# Mutating a minibinder against a beta-lactamase hydrolase-like protein

An arginine in a loop of the target, paired with two neighbouring aspartates of the binder, marked the site studied here. The target was the beta-lactamase hydrolase-like protein phosphatase-like domain-containing protein from Pseudomonadota, and the design was a 92-residue minibinder.

Target sequence: MSIRQLSNEVAVCGQISPDDLEAIAELGFKTIVNNRPDHEVGAQLAHAVIEAKAKSLGLAIHYLPMEVGQPPSEILLEDFKRILDAAEKPVLAYCRSGNRSGQIYMGACALK

Starting binder sequence: MRSPYEEFLEVLNEIYRRAARRLNPRERRFFYSVPDDFFAYFMEVAEDPRKLREMRRFVRRERRRAGGNRRLFDRMAEEIVRRAREILRRHQ

The predicted pose of the binder on its target:
């Protein structure tokens, strides 16, 4: 699991598994944002499965999927900004590789 | 100072926005499906610059899928790889 810091408060990574969540909590992350649509993953990586494990460890988690093949919509960026503004930091956002999560973060920051 | 990853995300965003102006919706689906992989390869190259050859091999593989847009793909990929090298040099 390769986690890459974008700022003091936000990092991105690729797909995680439930087994990764203990290490994520130990690294000090408080909030997870899942930017990967469930249709891209198998049942063992579905949002509900990740969410159940995250909550058992005291991690906040949000489902805010972004489809490939288009830039993030303005609504998606606004939703991410709202989540980030209220979230306990630091935040880890993930998708398949971290690219979409990174694009969403940068777009949300540009909204002011 | 911005992280190299944030800088590379800006490069991808800039280049793909420019390219999107020239593409219909079907062509956009292909072109926008590739940035996830460019970012994944960049993360590997940042840890080991020798892996830039793997990013180039990826580019050759995806070029075959660009269809009639191969020249546009070539120009984008060359710029992406060049900008990736520049970012990594500034952060060494």
């Amino acid at each position: 699991m390769s986690i890459r810091q974008l700022s003091n408060e936000v990092a991105v990574c690729g797909q995680i598994s439930p087994d990764d969540l203990e290490a994520i909590a130990e690294l000090g992350f408080k909030t997870i944002v899942n930017n990967r649509p469930d249709h891209e993953v198998g049942a063992q990586l579905a949002h509900a499965v990740i969410e159940a494990k995250a909550k058992s460890l005291g991690l906040a988690i949000h489902y805010l999927p972004m489809e490939v093949g288009q830039p993030p919509s303005e609504i998606l960026l606004e939703d991410f900004k709202r989540i980030l503004d209220a979230a306990e930091k630091p935040v880890l956002a993930y998708c398949r590789s971290g690219n979409r999560s990174g694009q969403i973060y940068m777009g949300a920051c540009a909204l002011k | 100072m911005r992280s190299p990853y944030e800088e590379f995300l800006e490069v991808l965003n800039e280049i793909y926005r420019r390219a999107a102006r020239r593409l219909n919706p079907r062509e956009r689906r292909f072109f926008y499906s590739v940035p996830d992989d460019f970012f994944a390869y960049f993360m590997e190259v940042a840890e080991d610059p020798r892996k830039l050859r793997e990013m180039r091999r990826f580019v050759r593989r995806e070029r075959r899928r660009a269809g009639g847009n191969r020249r546009l793909f070539d120009r984008m990929a060359e710029e992406i790889v060049r900008r990736a090298r520049e970012i990594l040099r500034r952060h060494q």

That arginine was target R96, and the aspartates were D36 and D37 in the binder's second helix. The binder's first helix lay against a helical stretch of the target that included N99, Q103 and M106, and both binder helices reached target R4 on a strand.

All structures were predicted, and all outcomes were computed from their interfaces rather than measured. Each mutant was made from, and compared with, the best design so far, called the baseline.

## Y5→R

Binder Y5, in the first helix, lay against target R4 and hydrogen-bonded to it. With arginine here, predicted affinity fell sharply. The mutant could not be placed reliably on the target, so its contacts were unknown. Replacing an aromatic partner for R4 with another positive charge probably introduced repulsion.

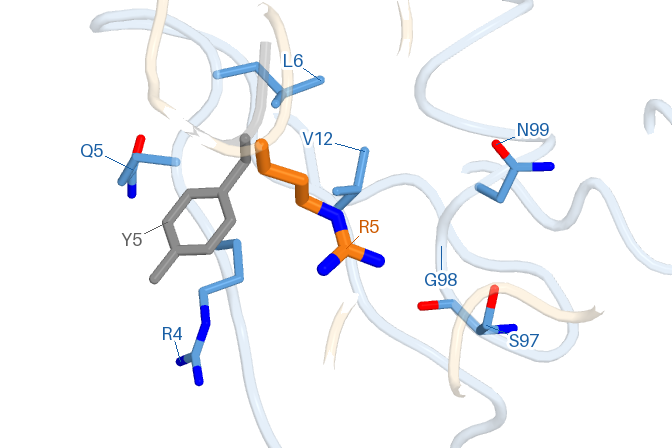
Y5→R overlaid on the baseline pose, with the old side chain in gray, the new one in orange and target residues, including R4, Q5 and L6, in blue. Each close-up shows one of several predicted models, with close polar atoms joined by dashes; only those that persist from model to model count as bonds in the text.

## L9→A

Binder L9, also in the first helix, sat among target L6, N99, G102, Q103 and M106, with its backbone hydrogen-bonded to Q103. The alanine mutant scored far below the baseline. No dependable binding geometry emerged, but a lone methyl group would probably leave much of this hollow empty.

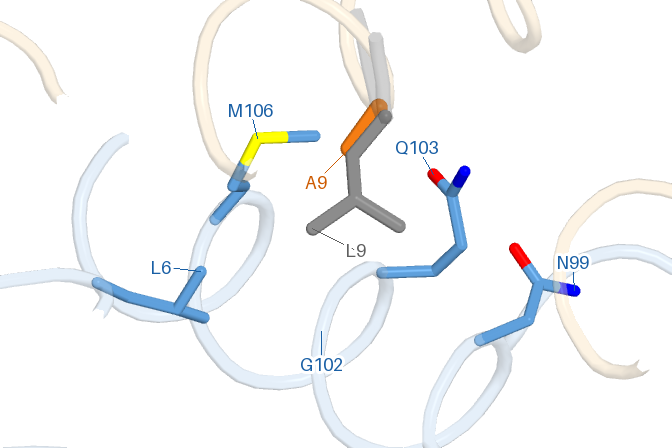
L9→A overlaid on the baseline pose, among target L6, N99, G102, Q103 and M106.

## S3→F

Phenylalanine replaced binder S3, a loop residue that hydrogen-bonded to the backbone of target Q5. The mutation was expected to hurt badly, and the modelled complex was uncertain. Phenylalanine has no hydroxyl to make that bond, and its ring may have crowded the strand.

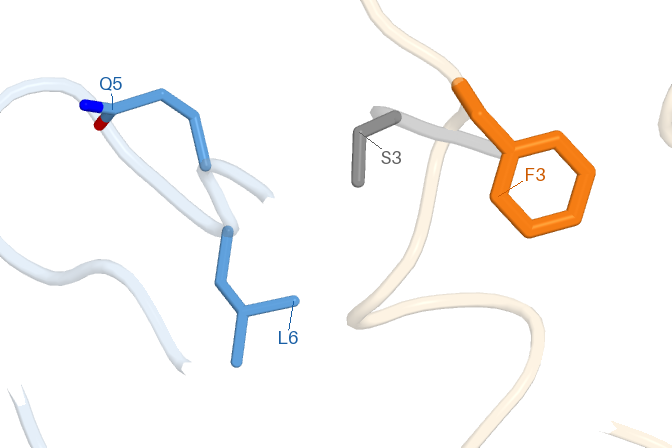
S3→F overlaid on the baseline pose, beside target Q5 and L6.

## L9→K

Lysine took the place of binder L9 in the hollow between target L6 and M106. This mutant was expected to be a much weaker binder. Its position on the target was unresolved, though burying a charged amine among nonpolar side chains would plausibly be costly.

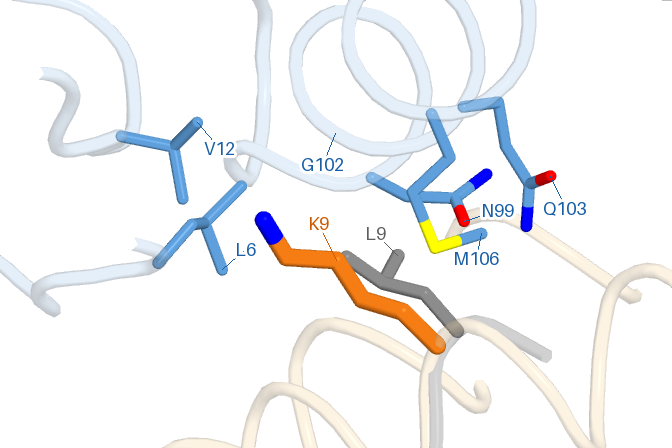
L9→K overlaid on the baseline pose, with target residues including L6, V12, Q103 and M106.

## S3→E

Binder S3, the hydrogen-bond partner of the target Q5 backbone, became glutamate. Predicted affinity dropped steeply, with no trustworthy set of contacts. Glutamate is longer than serine and, when charged, cannot donate a side-chain hydrogen bond, so it may have matched the strand poorly.

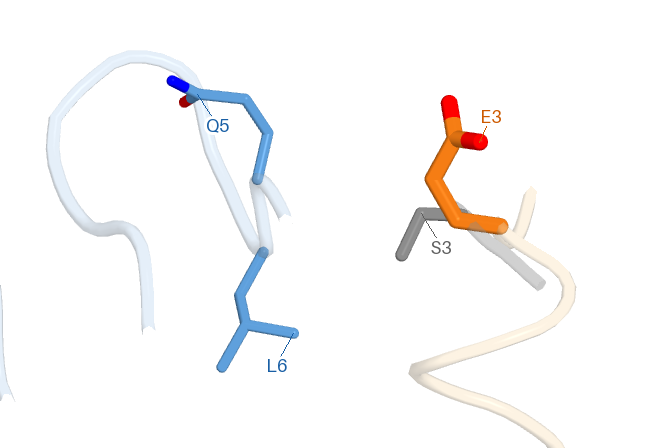
S3→E beside target Q5 and L6.

## L9→V

Valine was substituted for binder L9, which reached both target L6 and the helix around G102. The mutant ranked far below the baseline, and its placement was doubtful. Hydrophobicity alone was apparently insufficient: valine is shorter, branches next to the backbone and suits helices less well.

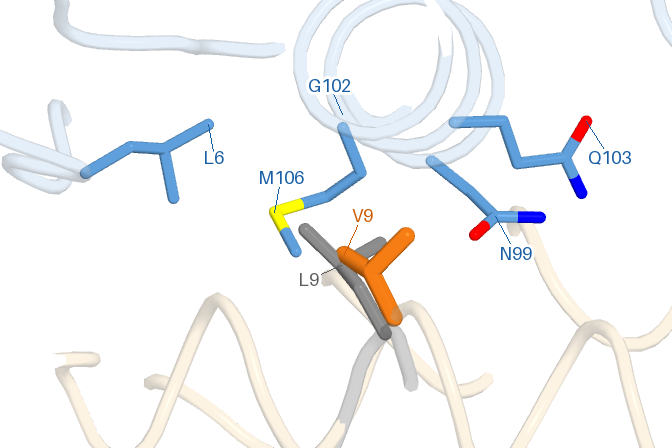
L9→V among target L6, N99, G102, Q103 and M106.

## F39→A

Binder F39, in the second helix, covered target V12, G98 and N99. Trimming it to alanine was expected to hurt severely. The prediction settled on no reliable arrangement. Because glycine has no side chain, G98 probably offered a flat surface that a ring could cover and a methyl group could not.

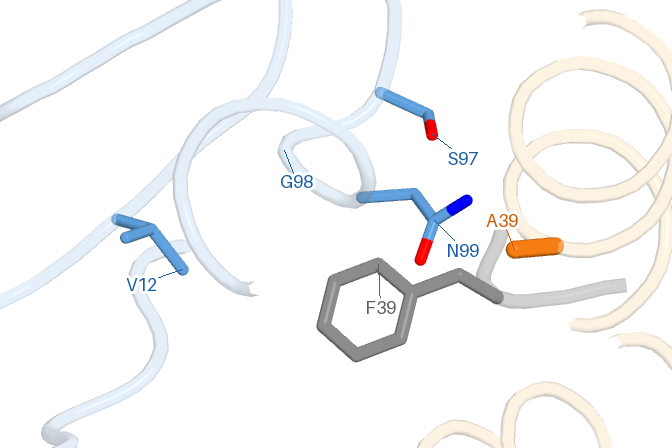
F39→A near target V12, S97, G98 and N99.

## F39→L

Leucine replaced the ring of binder F39 over target V12, G98 and N99. Predicted affinity fell a long way, and the binding geometry was again unclear. Together with the alanine result, this suggested that the patch needed the reach or flat face of phenylalanine.

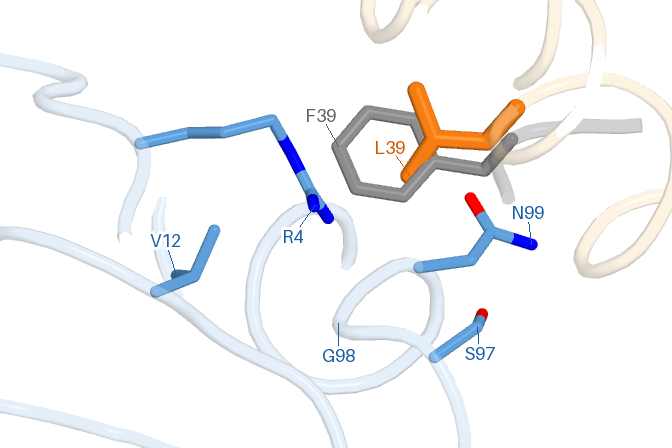
F39→L near target R4, V12, S97, G98 and N99.

## E6→D

Binder E6, which rested against target M106 from the first helix, was shortened to aspartate. The mutant was expected to bind far more weakly, and its contacts could not be assigned. Since the charge was unchanged, the likelier causes were reduced reach toward M106 and aspartate's lower preference for helices.

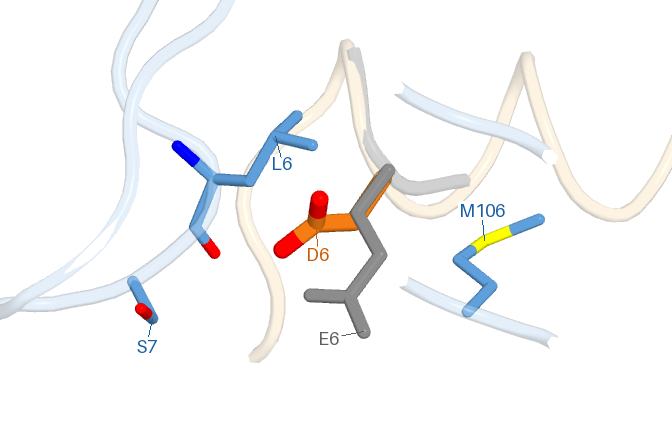
E6→D overlaid on the baseline pose, near target L6, S7 and M106.

## L9→F

Binder L9, surrounded by target L6, N99, G102, Q103 and M106, was enlarged to phenylalanine. The result scored far below the baseline and lacked a credible bound position. The rigid ring may have been too bulky. Smaller, charged and larger replacements had all fared poorly, pointing to a close fit for leucine.

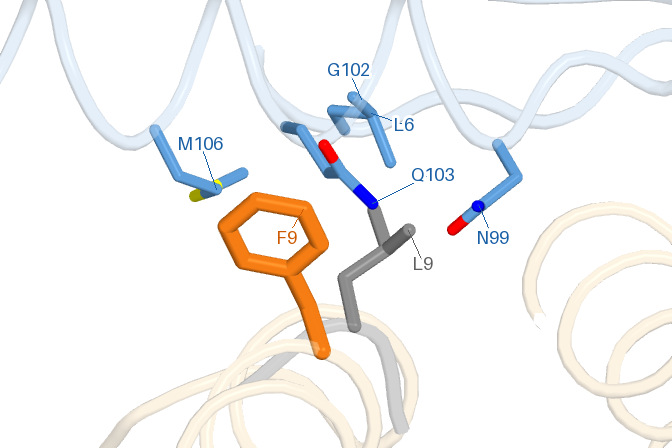
L9→F among target L6, N99, G102, Q103 and M106.

## Y32→V

Binder Y32, in the second helix, lay along the target loop at G69, Q70 and P71. With valine, predicted affinity fell markedly, and the model left the interface in doubt. Aromatic rings stack well on proline and exposed backbone, a surface valine probably could not span.

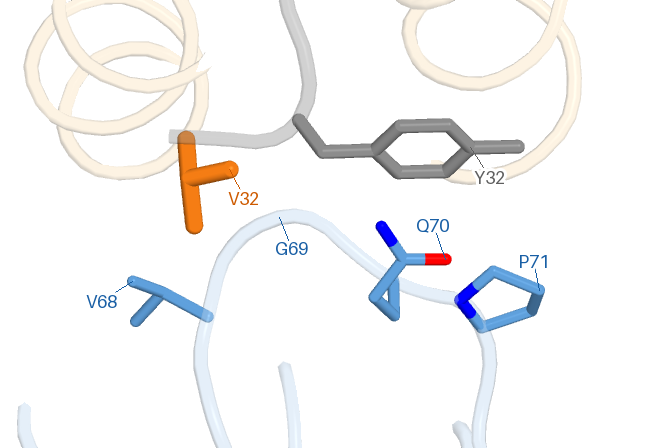
Y32→V beside target V68, G69, Q70 and P71.

## Y16→F

Binder Y16, in the first helix, made no consistent contact with the target, and phenylalanine removed only its hydroxyl. The mutant was expected to be a much stronger binder and replaced the starting design as the baseline.

F16 had no regular target partner either, so direct contacts did not explain the gain. One possibility was that a less polar ring packed better within the binder and steadied its helices.

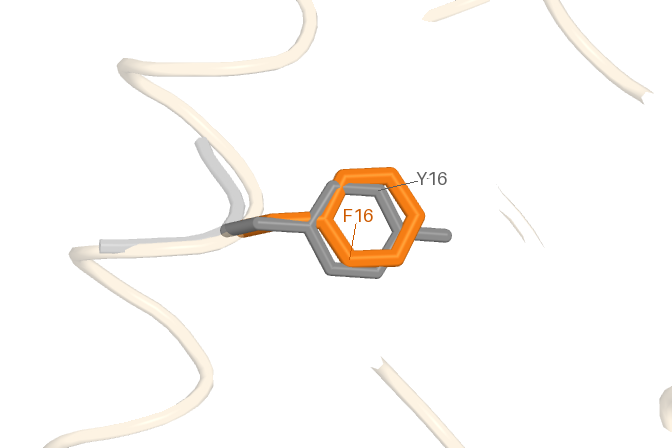
Y16→F, with no target residue close enough to be drawn.

## Y32→R

On the baseline carrying F16, arginine replaced binder Y32 against target G69, Q70 and P71. The mutation was expected to hurt greatly, and no convincing complex was predicted. Arginine has the length valine lacked, so the two results suggested that this loop favored a broad aromatic face.

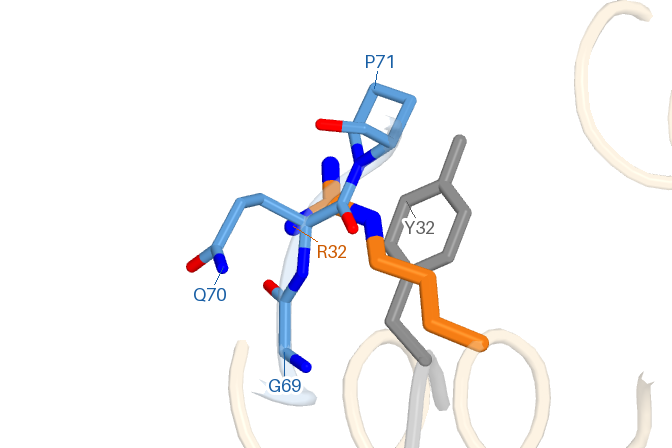
Y32→R overlaid on the baseline pose, beside target G69, Q70 and P71.

## I15→A

Binder I15, a first-helix residue without a persistent target contact, became alanine. Predicted affinity rose, and the mutant became the baseline, carrying both A15 and F16. The contacts offered no explanation, as A15 also lacked a steady partner on the target. Alanine's strong preference for helices may have stabilized this segment.

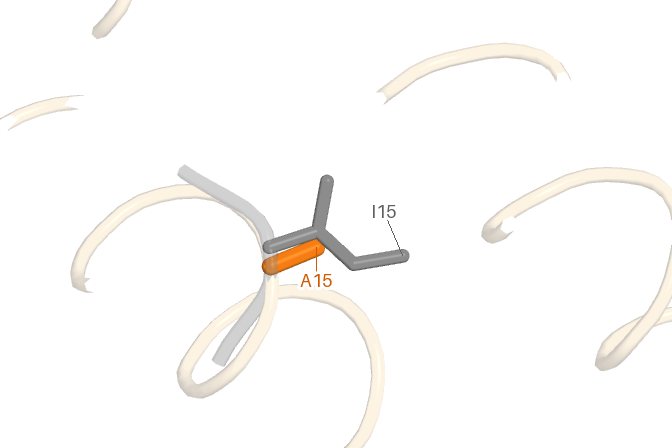
I15→A, with no target residue near enough to appear.

## N13→M

Methionine replaced binder N13, which only grazed target Q103 from the first helix. The mutant scored far below the baseline.

M13 now packed against Q103, binder E6 reached target L6, and the backbone of binder M43 hydrogen-bonded to target R4. However, packing was lost between binder S3 and target L6, and between binder D36 and target R100. The longer side chain may have shifted the binder, costing more than the added contacts returned.

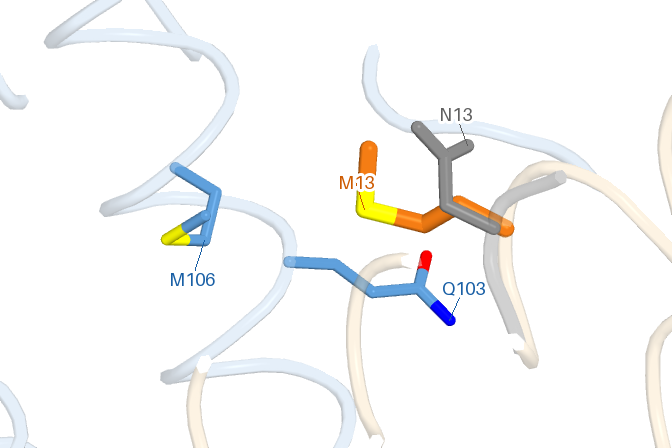
N13→M near target Q103 and M106.

## S3→T

In the baseline, binder S3 hydrogen-bonded to the backbone of target Q5 and touched target L6. With threonine, predicted affinity was essentially unchanged, and serine was retained.

T3 kept the hydrogen bond and leaned on Q5 instead of L6. Set beside the phenylalanine and glutamate results on the starting design, this suggested that a small side chain with a hydroxyl was what mattered.

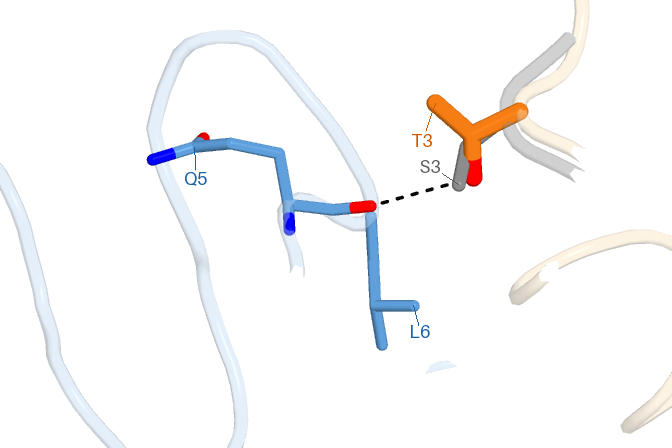
S3→T beside target Q5 and L6.

## The design with I15→A and Y16→F

The best design carried I15→A and Y16→F. It scored far above the starting design, and its interface was predicted with confidence.

Final binder sequence: MRSPYEEFLEVLNEAFRRAARRLNPRERRFFYSVPDDFFAYFMEVAEDPRKLREMRRFVRRERRRAGGNRRLFDRMAEEIVRRAREILRRHQ

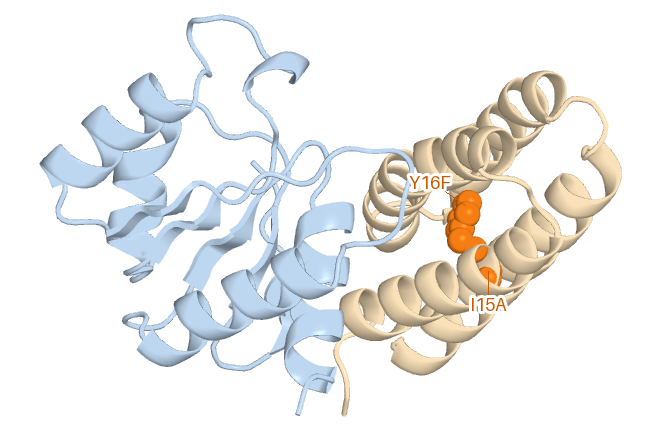
The whole final complex, with the target in pale blue, the binder in pale orange and the side chains from I15→A and Y16→F as orange spheres.

## What this target wants from a binder

The predictions favored closely fitted side chains at the centre of the interface: binder L9 in the hollow between target L6 and M106, F39 over target V12 and G98, and Y32 along the target loop from G69 to P71. Near the binder's N terminus, they favored serine or threonine at position 3 for the target Q5 backbone, tyrosine at 5 against target R4, and glutamate at 6 against target M106.

The modelled interface also paired acidic binder residues with target arginines: D36 with R96 and R100, D37 with R96, and E47 with R4, which binder M43 also touched. These positions were never mutated, so their contributions remained untested.

The predictions disfavored resizing or charging binder L9, replacing the rings at 5, 32 or 39 with the nonaromatic residues tried, shortening E6, placing phenylalanine or glutamate at 3, and placing methionine at 13. They favored keeping the contact residues intact while using alanine at 15 and phenylalanine at 16, which may have supported the interface from within the binder.